Scientist: A leucine on one of the target's strands sits among the side chains of two binder helices. The target is methionine–tRNA ligase from a Candidatus Kaiserbacteria bacterium, and the binder is an 89-residue miniprotein.

Target sequence: MEQEKKDLITLEDFKKVDLRIGTIRTAELVPNTDKLLRLLVDLGEEEPRQIIAGIAPFIPDPATLVGTQCVFVANMAPRELRGLVSSGMLLAARTKDGVFAFLRPTAELPVGTRLT

Starting binder: GYSVRELREALAEADKEYGKEKIVAEFIPLIKEVLEKLAKKYGSEGKPISEEEILKAVRKYAKEKGKWSLILSQQMMLIMKRAERRRAQ

Co-folded model of the target and the binder:
């Protein structure tokens, strides 16, 4: 098996990434795509964020995501995807065996809680 | 900056490309209304309007209409980027 080895980082490097607990408030397929979900995510800010995530093949019914807490990178530079802005990144994992999972807190946390 | 004409042309191009998509179609009419307000204030063919002034108009409109200010501002920024790309052609 080939695995990419990444360089070591410092604590200072890691602290540049703003990781937060967010609640998915809406989730819907981006029409005419087979990969993209449009999420409105509550990160404890004044307004929700629009985040576009390439996870649709793993989520047969996007409505099941509504109300769930997940982990997000909150300081990704905004990107354009199919005419929509994406302002964050949902963390998820997929194994070689095809198991797909989100990262969730073991207990419900206040929306927008920052990971340390 | 951008003139209203440039932004309208970029919006029309985006509408043609993505306007059948339900989620993107939601933003098109909102941006059109902001551009109408800007056209009344600055003219359609007048001097370019600064990005700051365009986004200020978006935020004011969003507040008045109960829309998400940040998301609408970011969608307008995509239209400005498209207008800039059109200039390069």
């Amino acid at each position: 098996m080939e695995q990419e080895k990444k360089d070591l980082i410092t604590l200072e490097d890691f602290k540049k990434v703003d990781l937060r607990i967010g609640t998915i408030r809406t989730a819907e397929l981006v029409p005419n795509t087979d990969k993209l979900l449009r999420l409105l995510v509550d990160l404890g800010e004044e307004e929700p964020r629009q985040i576009i995530a390439g996870i649709a093949p793993f989520i047969p019914d996007p409505a099941t995501l509504v109300g769930t807490q997940c982990v997000f990178v909150a300081n990704m530079a905004p990107r354009e995807l199919r005419g929509l802005v994406s302002s964050g990144m949902l963390l998820a994992a997929r194994t070689k065996d095809g198991v797909f999972a989100f990262l969730r807190p073991t207990a419900e946390l206040p929306v927008g809680t920052r990971l340390t | 900056g951008y003139s209203v004409r440039e932004l309208r042309e970029a919006l029309a191009e985006a509408d043609k490309e993505y306007g059948k998509e339900k989620i993107v179609a939601e933003f098109i009419p909102l941006i059109k209304e902001v551009l109408e307000k800007l056209a009344k204030k600055y003219g359609s063919e007048g001097k370019p309007i600064s990005e700051e002034e365009i986004l200020k108009a978006v935020r004011k409109y969003a507040k008045e209409k109960g829309k998400w200010s940040l998301i609408l501002s970011q969608q307008m920024m995509l239209i400005m980027k498209r207008a800039e790309r059109r200039r390069a052609q």

Colleague: That leucine is the target's Leu84. All the structures and binding effects here come from computation, and none is an experimental measurement.

Scientist: The first design changes binder tyrosine 18 to glutamine and phenylalanine 27 to serine. Tyr18 rests against the target's Arg82 and Gly83, and Phe27 against Leu84. What happens?

Colleague: Computed binding goes down sharply, and no reliable bound arrangement emerges. Removing two rings probably costs packing surface, but this design cannot divide the blame between them.

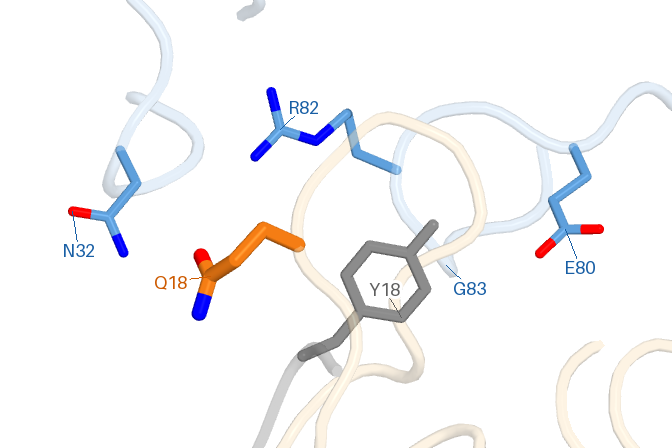
Tyrosine 18 to glutamine, overlaid on the earlier pose near target Glu80, Arg82 and Gly83, with the old side chain gray, the new one orange and target residues blue. In every panel, a dashed line is a polar contact in that particular model; a bond that most other predictions lack is treated as absent in the text.

Scientist: What about phenylalanine 27 to aspartate alone, replacing the ring that touches target Leu84?

Colleague: Predicted binding is much weaker, again without a dependable pose. A short, charged side chain is presumably a poor cover for leucine.

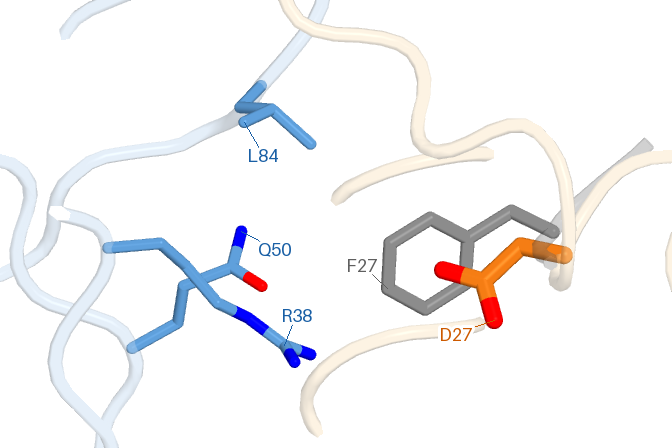
Phenylalanine 27 to aspartate, overlaid on the earlier pose beside target Arg38, Gln50 and Leu84.

Scientist: Binder Leu70 makes a backbone hydrogen bond to target Glu47. How does leucine 70 to arginine fare?

Colleague: It is expected to enhance affinity, and this design becomes the current lead. Arg70 keeps the backbone bond, forms a salt bridge with target Glu45 and lies against target Arg49. The added pairing and packing apparently outweigh having two positive charges close together.

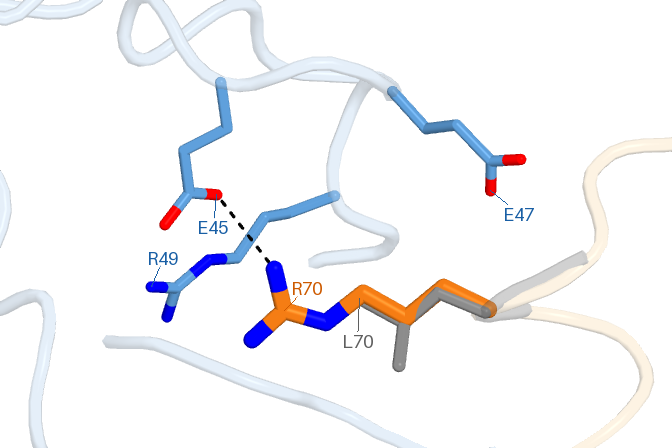
Leucine 70 to arginine, with target Glu45, Glu47 and Arg49.

Scientist: Working from that lead, take tyrosine 18 to threonine, where the ring meets target Arg82 and Gly83.

Colleague: That is predicted to be strongly deleterious, and the binder cannot be placed with confidence. Threonine keeps a hydroxyl but probably lacks the reach and flat face to lie along that loop.

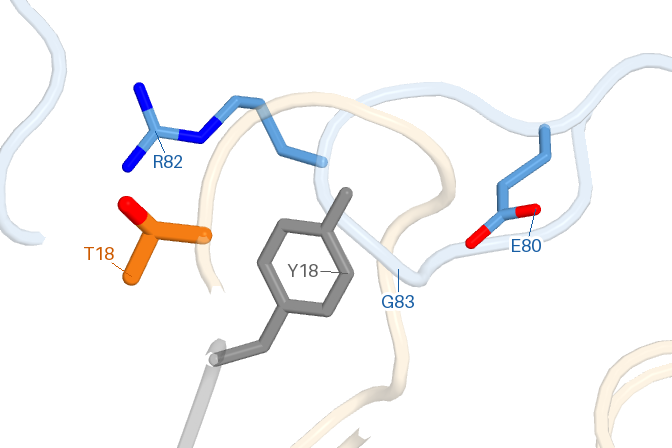
Tyrosine 18 to threonine, overlaid on the earlier pose near target Glu80, Arg82 and Gly83.

Scientist: Glu21, in a binder loop, has a salt bridge to target Arg82. What does glutamate 21 to asparagine do?

Colleague: Computed binding goes up, making this the current lead. The bridge disappears, while Asn21 and the binder's Lys22 both settle against target Pro31. An exposed salt bridge can be worth little in water, and a neutral residue may let this loop sit better.

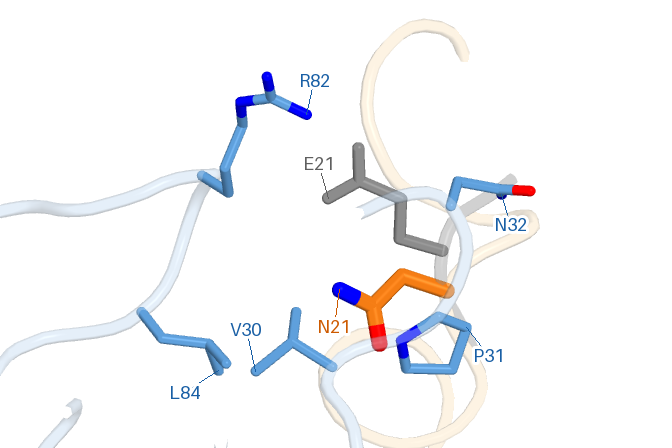
Glutamate 21 to asparagine, with target Pro31, Arg82 and Leu84.

Scientist: Next come lysine 22 to aspartate and phenylalanine 27 to isoleucine. In the current lead, Lys22 pairs with target Glu28 and touches Pro31, while Phe27 contacts Leu84.

Colleague: Together they are predicted to diminish binding greatly. Asp22 still touches Pro31 but loses the salt bridge, and Ile27 only grazes Leu84. The binder's Gln75 and Leu78 also lose Leu84, and Gln75 gives up its hydrogen bond to target Gln50. Either the reversed charge or the missing ring could be responsible.

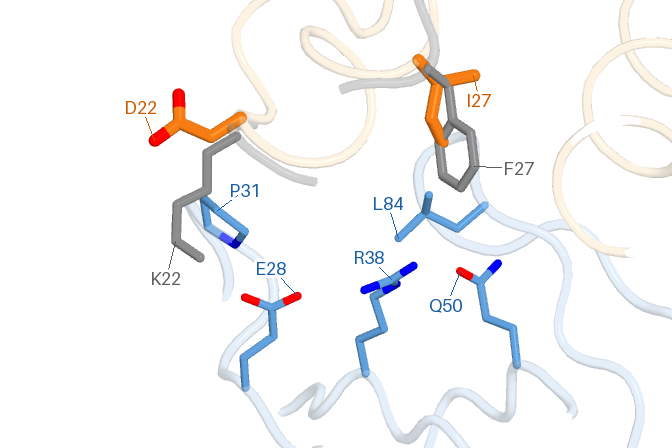
Lysine 22 to aspartate and phenylalanine 27 to isoleucine, with target Glu28, Pro31, Gln50 and Leu84.

Scientist: And glutamate 26 to alanine? That binder residue has no persistent contact with the target.

Colleague: Predicted binding is weaker, so Glu26 stays. Alanine makes no lasting contact either, and the contacts leave the result unexplained.

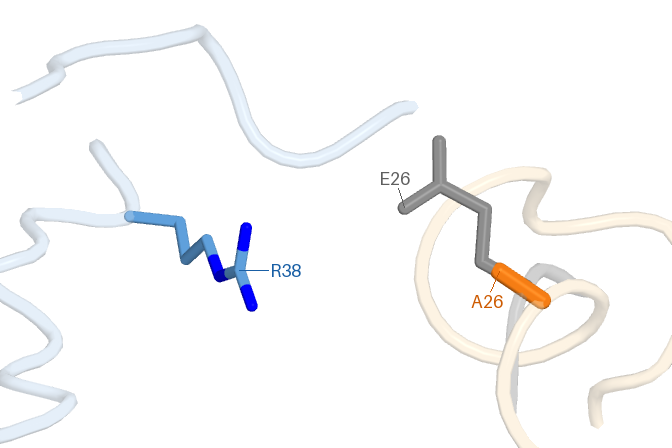
Glutamate 26 to alanine, with target Arg38.

Scientist: Suppose the binder's ring on Leu84 gains a hydroxyl, with phenylalanine 27 to tyrosine.

Colleague: The change is predicted to be neutral and is not carried forward. Tyr27 stays on Leu84 and hydrogen-bonds to target Arg38 and Gln50, while binder Glu26 gains a salt bridge to Arg38. The new bonds may only repay the cost of taking those polar groups out of water.

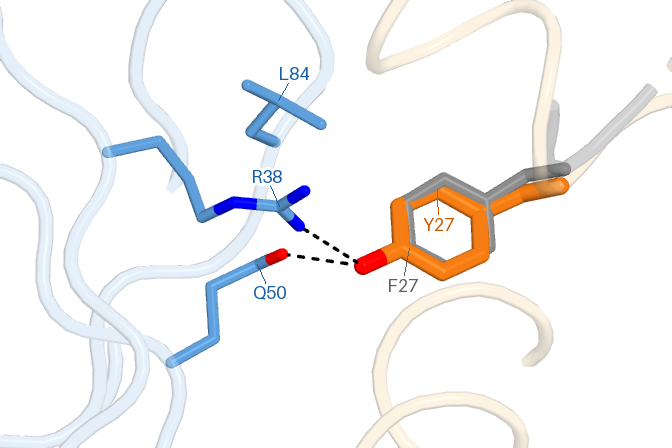
Phenylalanine 27 to tyrosine, with target Arg38, Gln50 and Leu84.

Scientist: How about phenylalanine 27 to glutamine, at that same contact with Leu84?

Colleague: It is expected to reduce affinity. Gln27 holds no steady contact, binder Ile23 slips off target Val30, and Gln75 loses both Gln50 and Leu84. This suggests that the ring supports its neighbors as well as touching the target.

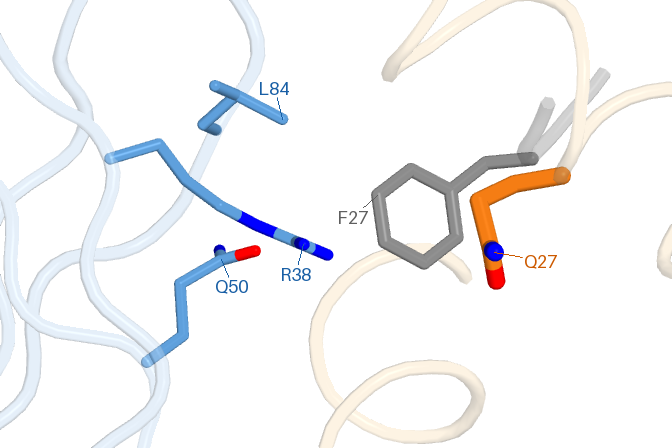
Phenylalanine 27 to glutamine, with target Arg38, Gln50 and Leu84.

Scientist: Phenylalanine 27 to aspartate comes up again, now in the lead carrying Arg70 and Asn21. What follows from replacing the ring on Leu84 here?

Colleague: Computed binding goes down steeply. This time there is a pose, in which Asp27 has no stable partner and the same neighboring contacts vanish as with glutamine. Its shorter reach and its charge may explain the larger penalty.

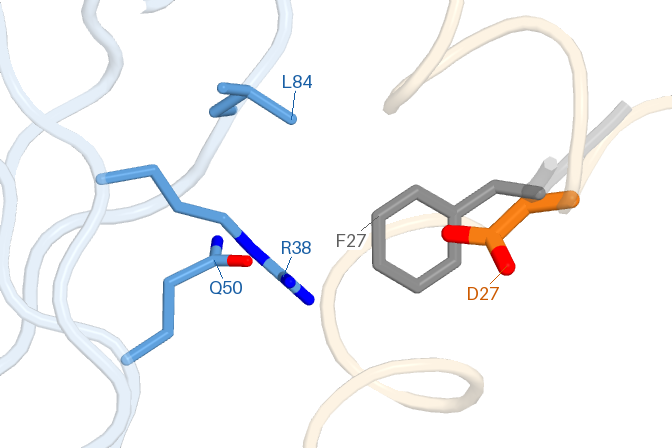
Phenylalanine 27 to aspartate, with target Arg38, Gln50 and Leu84.

Scientist: Binder Asn21 lies against target Pro31. What of asparagine 21 to aspartate?

Colleague: That is predicted to be deleterious. Asp21 scarcely reaches Pro31 and Lys22 loses it, although Glu26 picks up a bridge to target Arg38. Both acidic residues rank below asparagine here, so negative charge seems to suit this spot poorly.

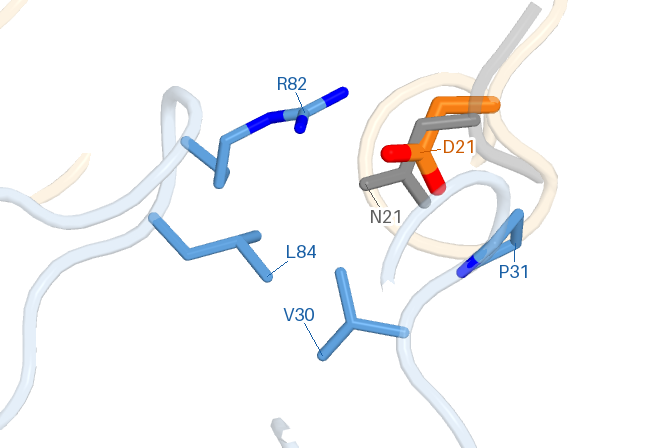
Asparagine 21 to aspartate, with target Val30, Pro31 and Arg82.

Scientist: Another design combines asparagine 21 to arginine with valine 24 to arginine. Asn21 touches target Pro31, and Val24 sits against Gly83 and Leu84.

Colleague: Predicted binding is far weaker, with no trustworthy pose. Arginine may be too large for valine's space, and both new charges could be repelled by target Arg82. The two effects cannot be separated.

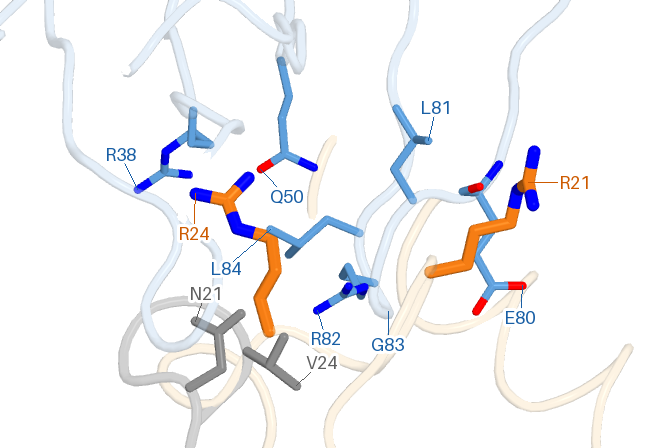
Valine 24 to arginine and asparagine 21 to arginine, overlaid on the earlier pose near target Arg82, Gly83 and Leu84.

Scientist: Binder Ile71 leans on target Gln50. What is the prediction for isoleucine 71 to tyrosine?

Colleague: It is expected to reduce affinity severely, and the binder has no convincing placement. The long, rigid ring probably cannot fit where the compact isoleucine does.

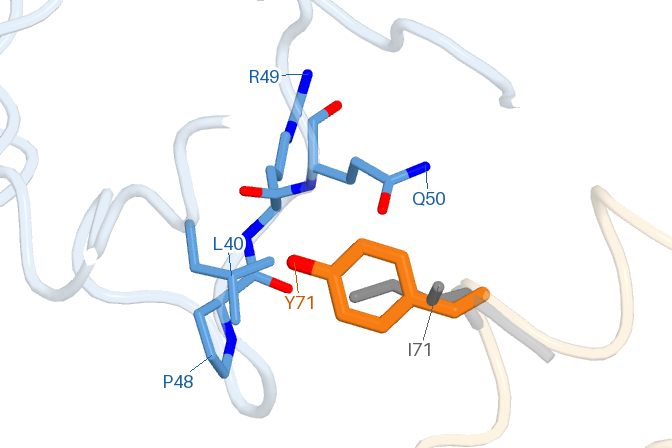
Isoleucine 71 to tyrosine, overlaid on the earlier pose near target Leu40, Pro48, Arg49 and Gln50.

Scientist: Then methionine 80 to arginine, at a binder position with no regular target contact?

Colleague: This is predicted to boost binding, and it becomes the current lead. Arg80 has no regular contact either, though Gln75 on the same helix now packs against target Val85. Any benefit looks indirect, and its cause is unclear.

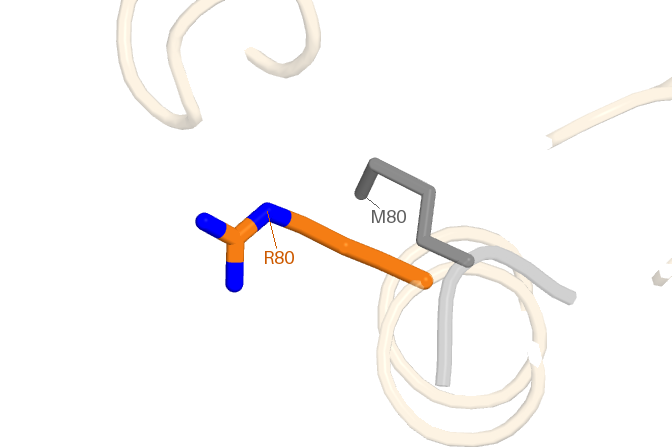
Methionine 80 to arginine, with no target residue near enough to be drawn.

Scientist: Consider isoleucine 23 to phenylalanine with tryptophan 68 to tyrosine. Ile23 touches target Glu28, Pro31, Arg38 and Leu84, while Trp68 rests on Glu47 and Pro48.

Colleague: The pair is predicted to be beneficial, and both enter the current lead. Each new residue keeps its predecessor's partners, while Lys22 loses Pro31. Phe23 may fill its space more fully, or Tyr68 may sit more comfortably, but neither can be credited alone.

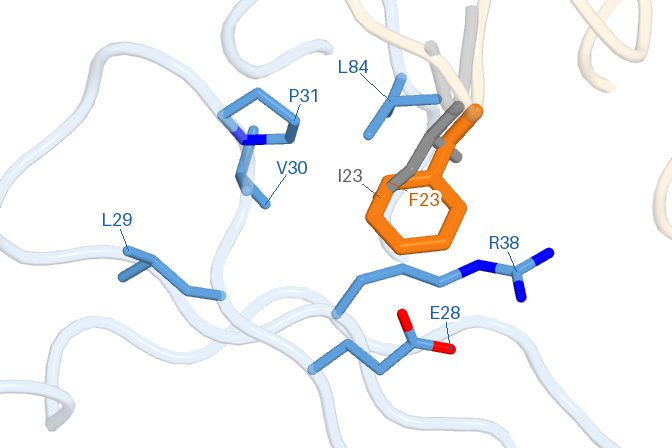
Isoleucine 23 to phenylalanine, with target Glu28, Pro31, Arg38 and Leu84.

Scientist: What about glutamine 75 to methionine? Binder Gln75 hydrogen-bonds to target Gln50 and the backbone of Gly83 and Val85, and it packs against Leu84 and Val85.

Colleague: Computed binding goes down by a wide margin. Met75 only brushes Gly83 and Leu84, and Phe27 loses Leu84, although Asn21 regains Pro31. Methionine is similar in size but has no amide, so the lost hydrogen bonds are the likely cause.

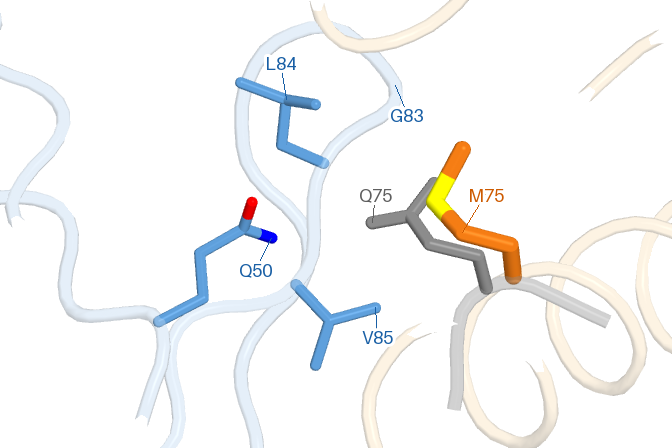
Glutamine 75 to methionine, with target Gln50, Gly83, Leu84 and Val85.

Scientist: Which design is best overall?

Colleague: The one carrying Asn21, Phe23, Tyr68, Arg70 and Arg80. Its predicted binding is much stronger than the starting binder's, and its interface is modelled with confidence.

Final binder: GYSVRELREALAEADKEYGKNKFVAEFIPLIKEVLEKLAKKYGSEGKPISEEEILKAVRKYAKEKGKYSRILSQQMMLIRKRAERRRAQ

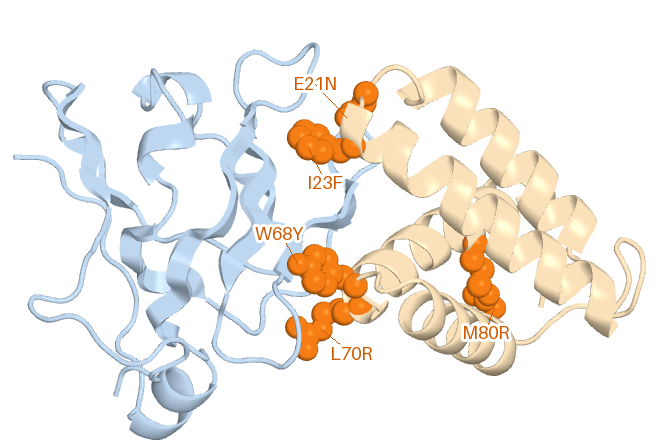
The whole final complex, with the target pale blue, the binder pale orange and side chains that differ from the start as orange spheres.

Scientist: So what does this target want from a binder?

Colleague: The predictions favor nonpolar packing around target Leu84, supplied by binder Phe23, Val24, Leu78 and an aromatic ring at 27, either phenylalanine or tyrosine. They also favor the amide of Gln75 for bonding to target Gln50 and the nearby backbone, Tyr18 along Arg82 and Gly83, and the compact Ile71 against Gln50.

Around that center, the best design pairs Arg70 with target Glu45 and Lys22 with Glu28, and lays Tyr68 on Glu47 and Pro48. Binder Ser69 and Gln74, never varied, hydrogen-bond to target Glu47 and Ser87 respectively. Neutral Asn21, Glu26 and Arg80 are favored too, despite making no steady contact in the final complex.

The predictions argue against small or nonaromatic polar replacements for the rings at 18 and 27, an acid at 21, a bulky ring at 71, and a side chain at 75 that cannot make the amide's hydrogen bonds.